Engineer: What surface of the target does the binder cover?

Analyst: A mostly helical patch, with adjoining loops, that mixes exposed hydrophobic side chains with polar and charged ones. The target is a carrier domain-containing protein from Actinomycetes. All structures and binding effects here are computed estimates, which experiments would have to confirm.

Engineer: The target sequence is: MSDTADRIVASWQKVLDAPEVTDDDDFFELGGNSIMVTRIVSYLRRELGVEVDMLQVWDTPTFGEFRAAVEKLVEGNR

The starting nanobody is: QVQLVESGGGLVQPGGSLRLSCAASGSGFRLLDSGWYRQAPGKQRELVAHIFITGRTNYADSVKGRFTISRDNAKNTVYLQMNSLKPEDTAVYYCNEIRFRDDEDEYEEENMPQSWGQGTQVTVSS

Backbone model:
């Protein structure tokens, strides 16, 4: 799996303190809140250089959907 | 400052119902998240229910189908309707809110104060 995908999953693992995250996991069912959304956005800005909209997590709450959206941002951000 | 006041706790028999209220006071902030947490003696505080700015709700598995979180925006109040109560639900219930400062335009953690209430006791006992 690419370094990009590894960093995306790590953003959820670290912020949610969740050692295993699968594509079907829902951010809010894992205990996520709006402060944690801002922490994920900050993490991805640092690690991938992308600006993820805070609304992204609200629009794509499963990890699989979120990862796909962020990967598109990384691909388009050249 | 936003201040939260919980009410509606009490003693109830198993199978009974209670409705908790969390009234928020203060100005200059808008609501992002509201939640109810509980803490039983000797246990860690655990999430019971959340309601987010989008209206999305989330519940702990142990309360799904029995508890309902809702908001009344006009009264600036969040409710927890608790039905089919069990002795295991006995705890101090705390409301929690994450808000965003009205005079800011960036979602930064420093602009998103978190507030907790003082707690209200729920006791389910025969």

Numbering is sequential along each chain, not by an antibody scheme, and all mutations are in the binder. Does binding get better or worse with Ile53 to Phe, Arg56 to Tyr and Asn58 to His, in CDR2?

Analyst: Predicted to be better, so this becomes the parent, the design to beat. Ile53 only grazes target Trp58, whereas Phe rests against it and Leu55. Tyr56 trades arginine's salt bridge to target Asp26 and contact with Pro61 for Trp58, keeping Phe28. His58 replaces a hydrogen bond to target Phe28's backbone with packing against Phe28 and Glu29. Binder Thr54 also gains a hydrogen bond to Trp58. Rings plausibly suit this aromatic patch, though no single mutation can be credited.

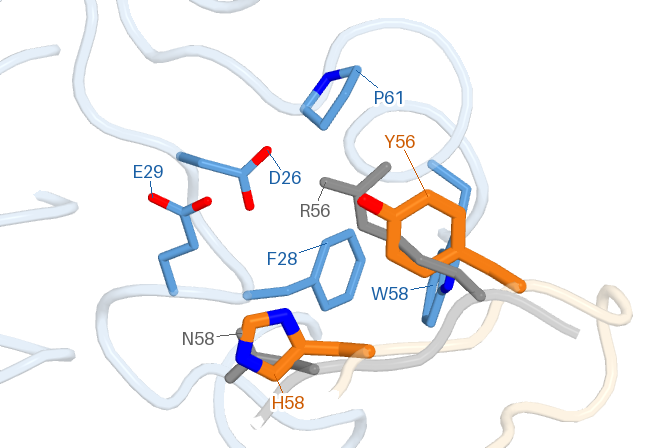
Arg56 to Tyr and Asn58 to His near target Asp26, Phe28, Glu29 and Trp58, with old side chains gray, new ones orange and target residues blue. Each close-up shows one of several predicted models, with close polar atoms joined by dashes; a bond that most other predictions lack is treated as absent in the text.

Engineer: Stronger or weaker with Asp33 to Ile, in CDR1, and Tyr56 to Glu?

Analyst: Much weaker, by prediction, with no reliable bound structure. Ile cannot make Asp33's hydrogen bonds to the side chain and backbone of target Ser34, and Glu puts a charge where a ring met two aromatics. Either could be responsible.

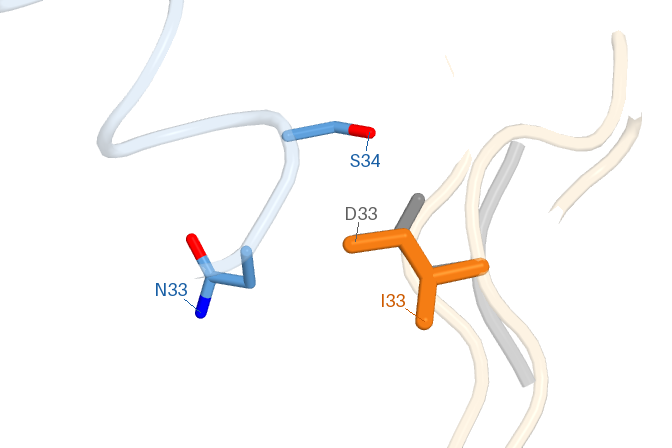
Asp33 to Ile, overlaid on the parent's pose, near target Asn33 and Ser34.

Engineer: Does Gln114 to Glu, in CDR3, make the binder less sticky?

Analyst: No, it is modelled as about equally sticky, and the parent stays. These similarly shaped side chains both just brush target Ile35, so the charge seems to matter little.

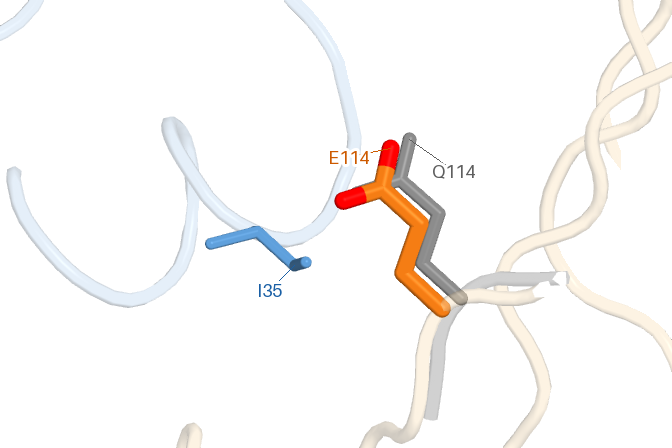
Gln114 to Glu beside target Ile35.

Engineer: Which way, if any, does Phe100 to Leu move binding?

Analyst: Upward in the prediction, and Leu100 is carried forward. Neither side chain at this CDR3 position touches the target consistently, so contacts don't explain the gain.

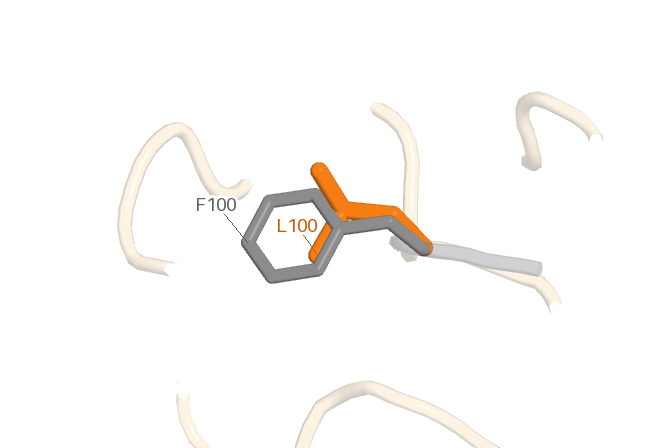
Phe100 to Leu, with no target residue close enough to draw.

Engineer: Would Gln114 to Gly beat the new parent?

Analyst: It is expected to fall far short, and its placement is uncertain. In this parent, Gln114 lies against target Ile35. Glycine removes that side chain and may loosen the loop.

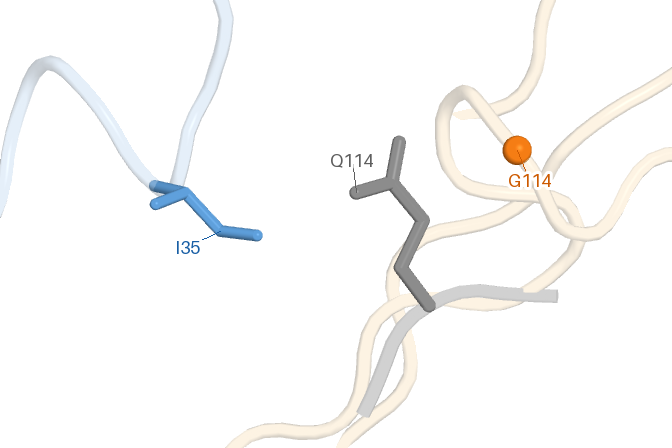
Gln114 to Gly, overlaid on the parent's pose, beside target Ile35.

Engineer: If Thr54 to Ile were the only difference, would binding stay the same?

Analyst: No, predicted binding drops sharply. Ile still touches target Trp58, but lacks a hydroxyl to hydrogen-bond with it. Its extra bulk might also matter.

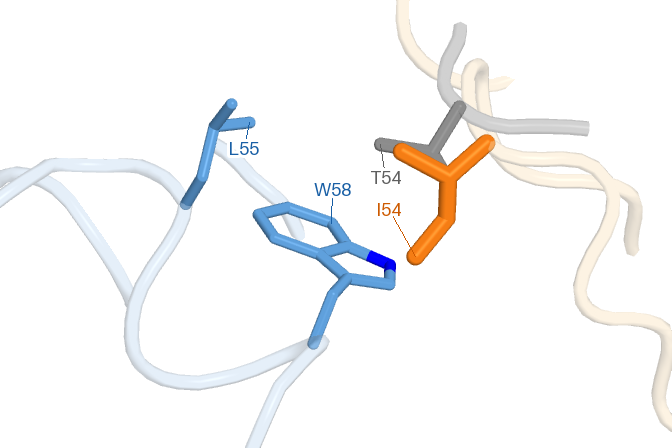
Thr54 to Ile near target Leu55 and Trp58.

Engineer: Is Thr54 to Val better or worse than the parent?

Analyst: Far worse, as computed. Val nearly matches threonine's shape and keeps the packing on target Trp58, yet also loses the hydrogen bond. That points to the hydroxyl, rather than size, in both trials.

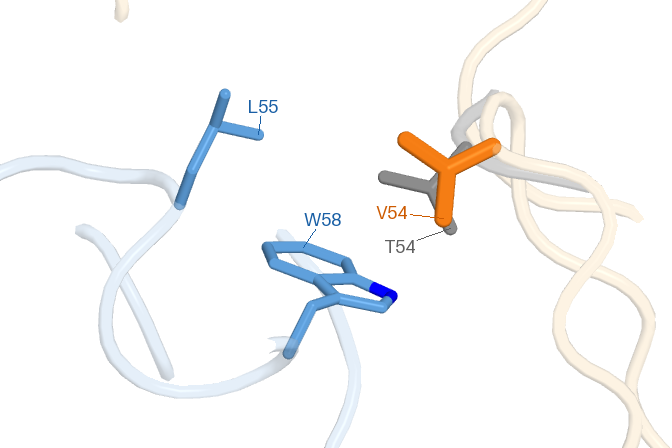
Thr54 to Val near target Leu55 and Trp58.

Engineer: Stronger or weaker with Asp33 to Pro, Phe52 to Trp and Tyr107 to Phe?

Analyst: Predicted much weaker, without a dependable binding mode. Proline forfeits the side-chain hydrogen bonding to target Ser34. Trp may crowd the spot where Phe52 meets target Phe28, Asn33 and Trp58, while Phe107 drops a hydroxyl from the ring lying on target Met54. Their effects can't be separated.

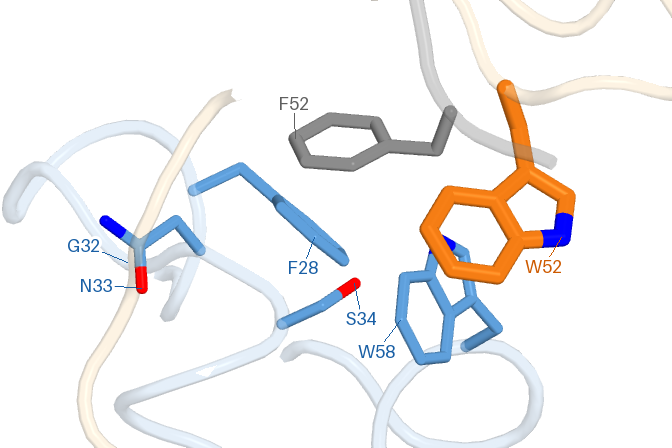
Phe52 to Trp, overlaid on the parent's pose, near target Phe28, Asn33 and Trp58.

Engineer: Do Tyr107 to His and Glu109 to Asp, in CDR3, make it less sticky?

Analyst: Yes, far less in the model. The smaller, more polar His loses target Met54. Asp keeps the salt bridge to target Arg39 but no longer reaches Ile35, and binder Tyr56 slips off Phe28. The charge pair apparently can't make up for lost packing.

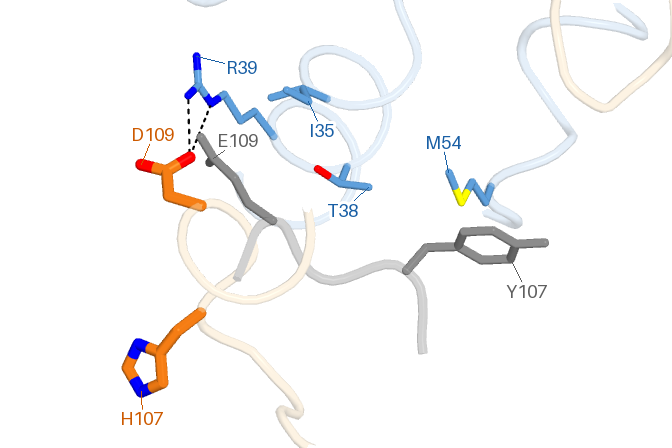
Tyr107 to His and Glu109 to Asp near target Ile35, Arg39 and Met54.

Engineer: Where does Asp33 to Leu alone move binding?

Analyst: Steeply downward, by prediction, with no trustworthy pose. Leu is roughly aspartate's shape but can't hydrogen-bond to target Ser34. This isolates the position and suggests a polar anchor.

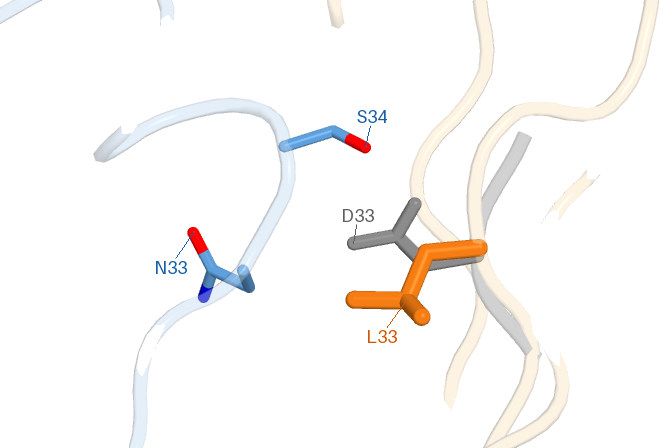
Asp33 to Leu, overlaid on the parent's pose, near target Asn33 and Ser34.

Engineer: Would Asp33 to Asn, Phe52 to Glu and Tyr56 to Gly beat the parent?

Analyst: They are expected to fall well short, and the complex is poorly defined. Two rings that cover target Phe28 and Trp58 disappear at once. Asn can still hydrogen-bond, so whether it could replace Asp33 remains open.

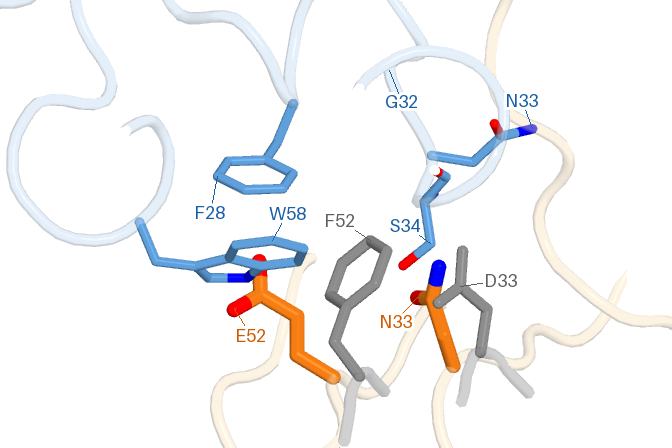
Asp33 to Asn and Phe52 to Glu, overlaid on the parent's pose, near target Phe28, Ser34 and Trp58.

Engineer: With Asp33 to Phe and Glu109 to Leu, would binding hold level?

Analyst: No, the computed loss is large, with no convincing placement. Hydrophobic side chains can supply neither the hydrogen bonds to target Ser34 nor the salt bridge to Arg39.

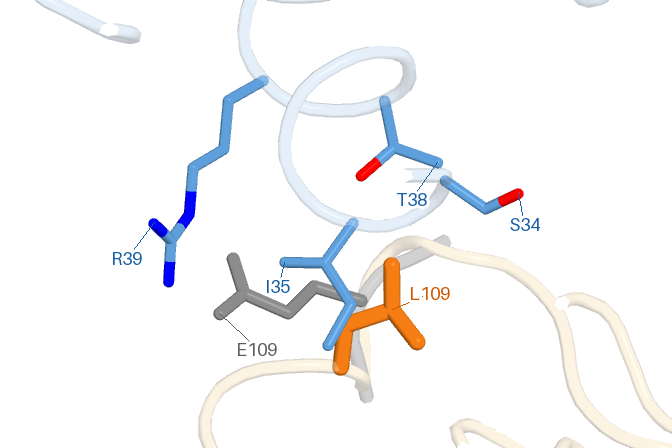
Glu109 to Leu, overlaid on the parent's pose, near target Ile35 and Arg39.

Engineer: Better or worse with Tyr56 to Trp and Tyr107 to Trp?

Analyst: Worse, in the prediction. Trp56 keeps target Phe28 and Trp58, and Trp107 reaches beyond Met54 to Ser34 and Trp58. Binder Met112 loses target Thr38, though, and target Glu29 gains both a salt bridge with binder Lys64 and a like-charged neighbour in binder Asp61. The larger rings may shift the fit despite adding contacts.

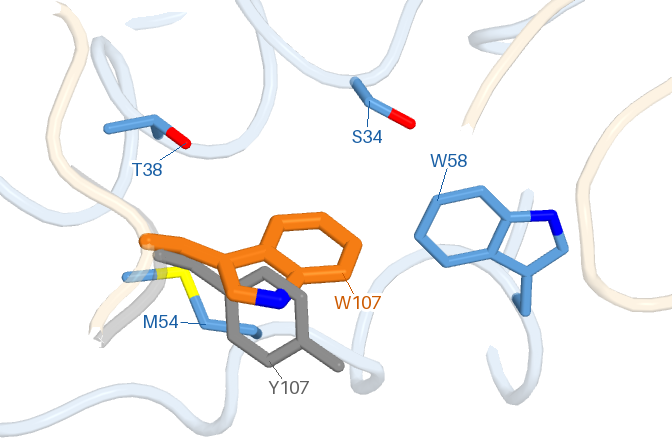
Tyr107 to Trp near target Ser34, Thr38, Met54 and Trp58.

Engineer: Stronger or weaker with Leu32 to Thr, in CDR1, and Met112 to Phe, in CDR3?

Analyst: Modelled as much weaker. Thr loses leucine's light touch on target Ser34, and Phe112 keeps Ile35 and Thr38 but leaves Ser34. Binder Phe53 and Leu100 gain contacts, while Asp33, Ile98 and Glu109 lose packing along target Asn33 to Ile35. A rigid ring may fit there less well than flexible methionine, but neither mutation is isolated.

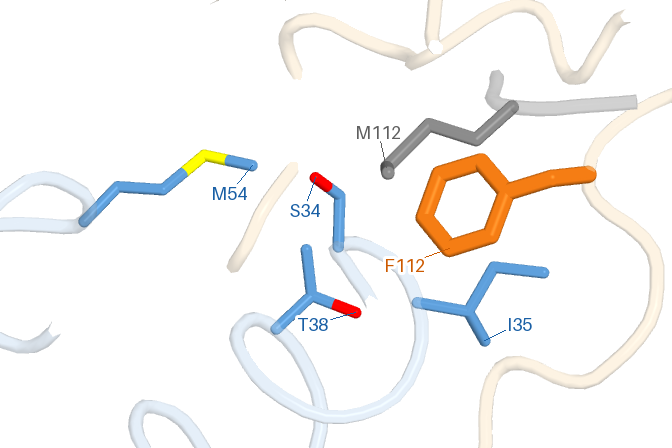
Met112 to Phe near target Ser34, Ile35 and Thr38.

Engineer: Is it less sticky with Phe52 to Tyr, Tyr56 to Ser and Gln114 to Trp?

Analyst: Yes, predicted to be much less so. Tyr52 loses target Asn33 but hydrogen-bonds to Gly32's backbone, Ser56 hydrogen-bonds to target Trp58, and Trp114 stays against Ile35. The new bonds perhaps can't repay losing Tyr56's ring over Phe28 and Trp58.

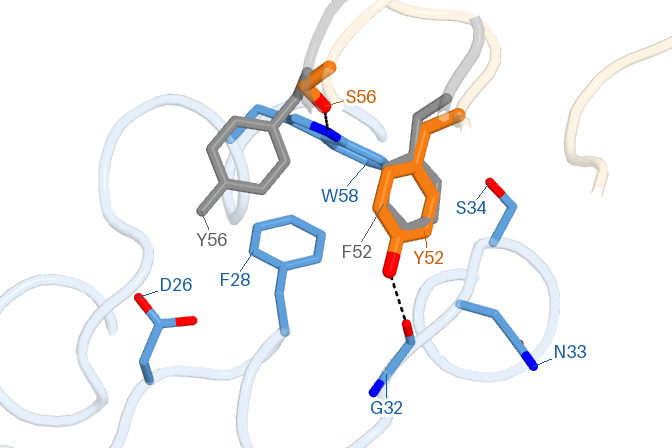
Phe52 to Tyr and Tyr56 to Ser near target Phe28, Gly32 and Trp58.

Engineer: Which way do Glu104 to Ala and Pro113 to Thr, in CDR3, move binding?

Analyst: Upward, as computed, and both are kept. Neither position steadily touches the target, before or after. Binder Met112 loses target Ser34 and binder Asp61 nears the like-charged Glu29, so contacts offer no explanation. Altered loop shape is one possibility.

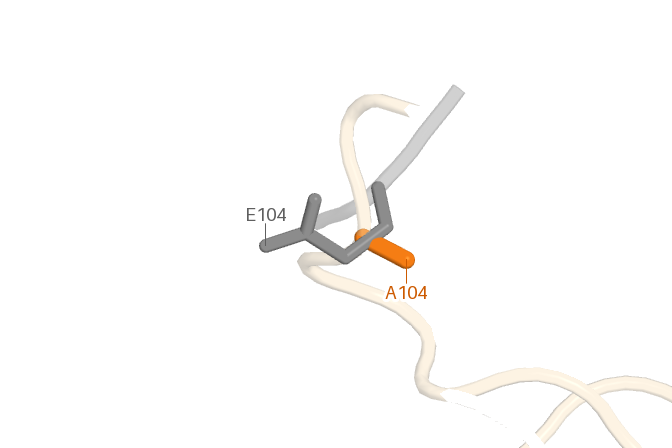
Glu104 to Ala, with no target residue close enough to draw.

Engineer: Which design is best overall?

Analyst: That one, carrying Phe53, Tyr56, His58, Leu100, Ala104 and Thr113. It has a confidently modelled interface and is predicted to bind far better than the start: QVQLVESGGGLVQPGGSLRLSCAASGSGFRLLDSGWYRQAPGKQRELVAHIFFTGYTHYADSVKGRFTISRDNAKNTVYLQMNSLKPEDTAVYYCNEIRLRDDADEYEEENMTQSWGQGTQVTVSS

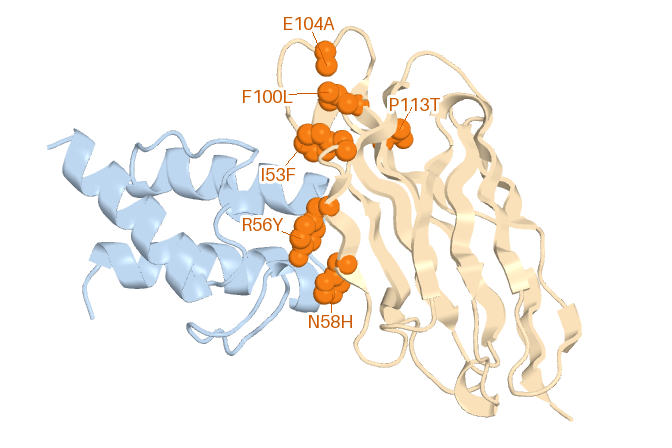
The final complex, with the target pale blue, the binder pale orange and side chains that differ from the start as orange spheres.

Engineer: So what does this target want from a binder?

Analyst: The predictions favor aromatic rings at binder positions 52, 53 and 56, around target Phe28, Leu55 and Trp58, with His58 hydrogen-bonding to target Glu29. They also favor two polar anchors: Asp33 for target Ser34 and the Thr54 hydroxyl for target Trp58.

In CDR3, they favor Tyr107 on target Met54, Ile98 and Met112 against Ile35, and Glu109, long enough to touch Ile35 while pairing with Arg39. Position 114 accepts Gln or Glu, and CDR3 positions without steady contacts can matter too. The predictions argue against hydrophobic replacements for the anchors and against glycine at 114. On the weaker evidence of combined mutations, they also discourage removing or enlarging the interface rings.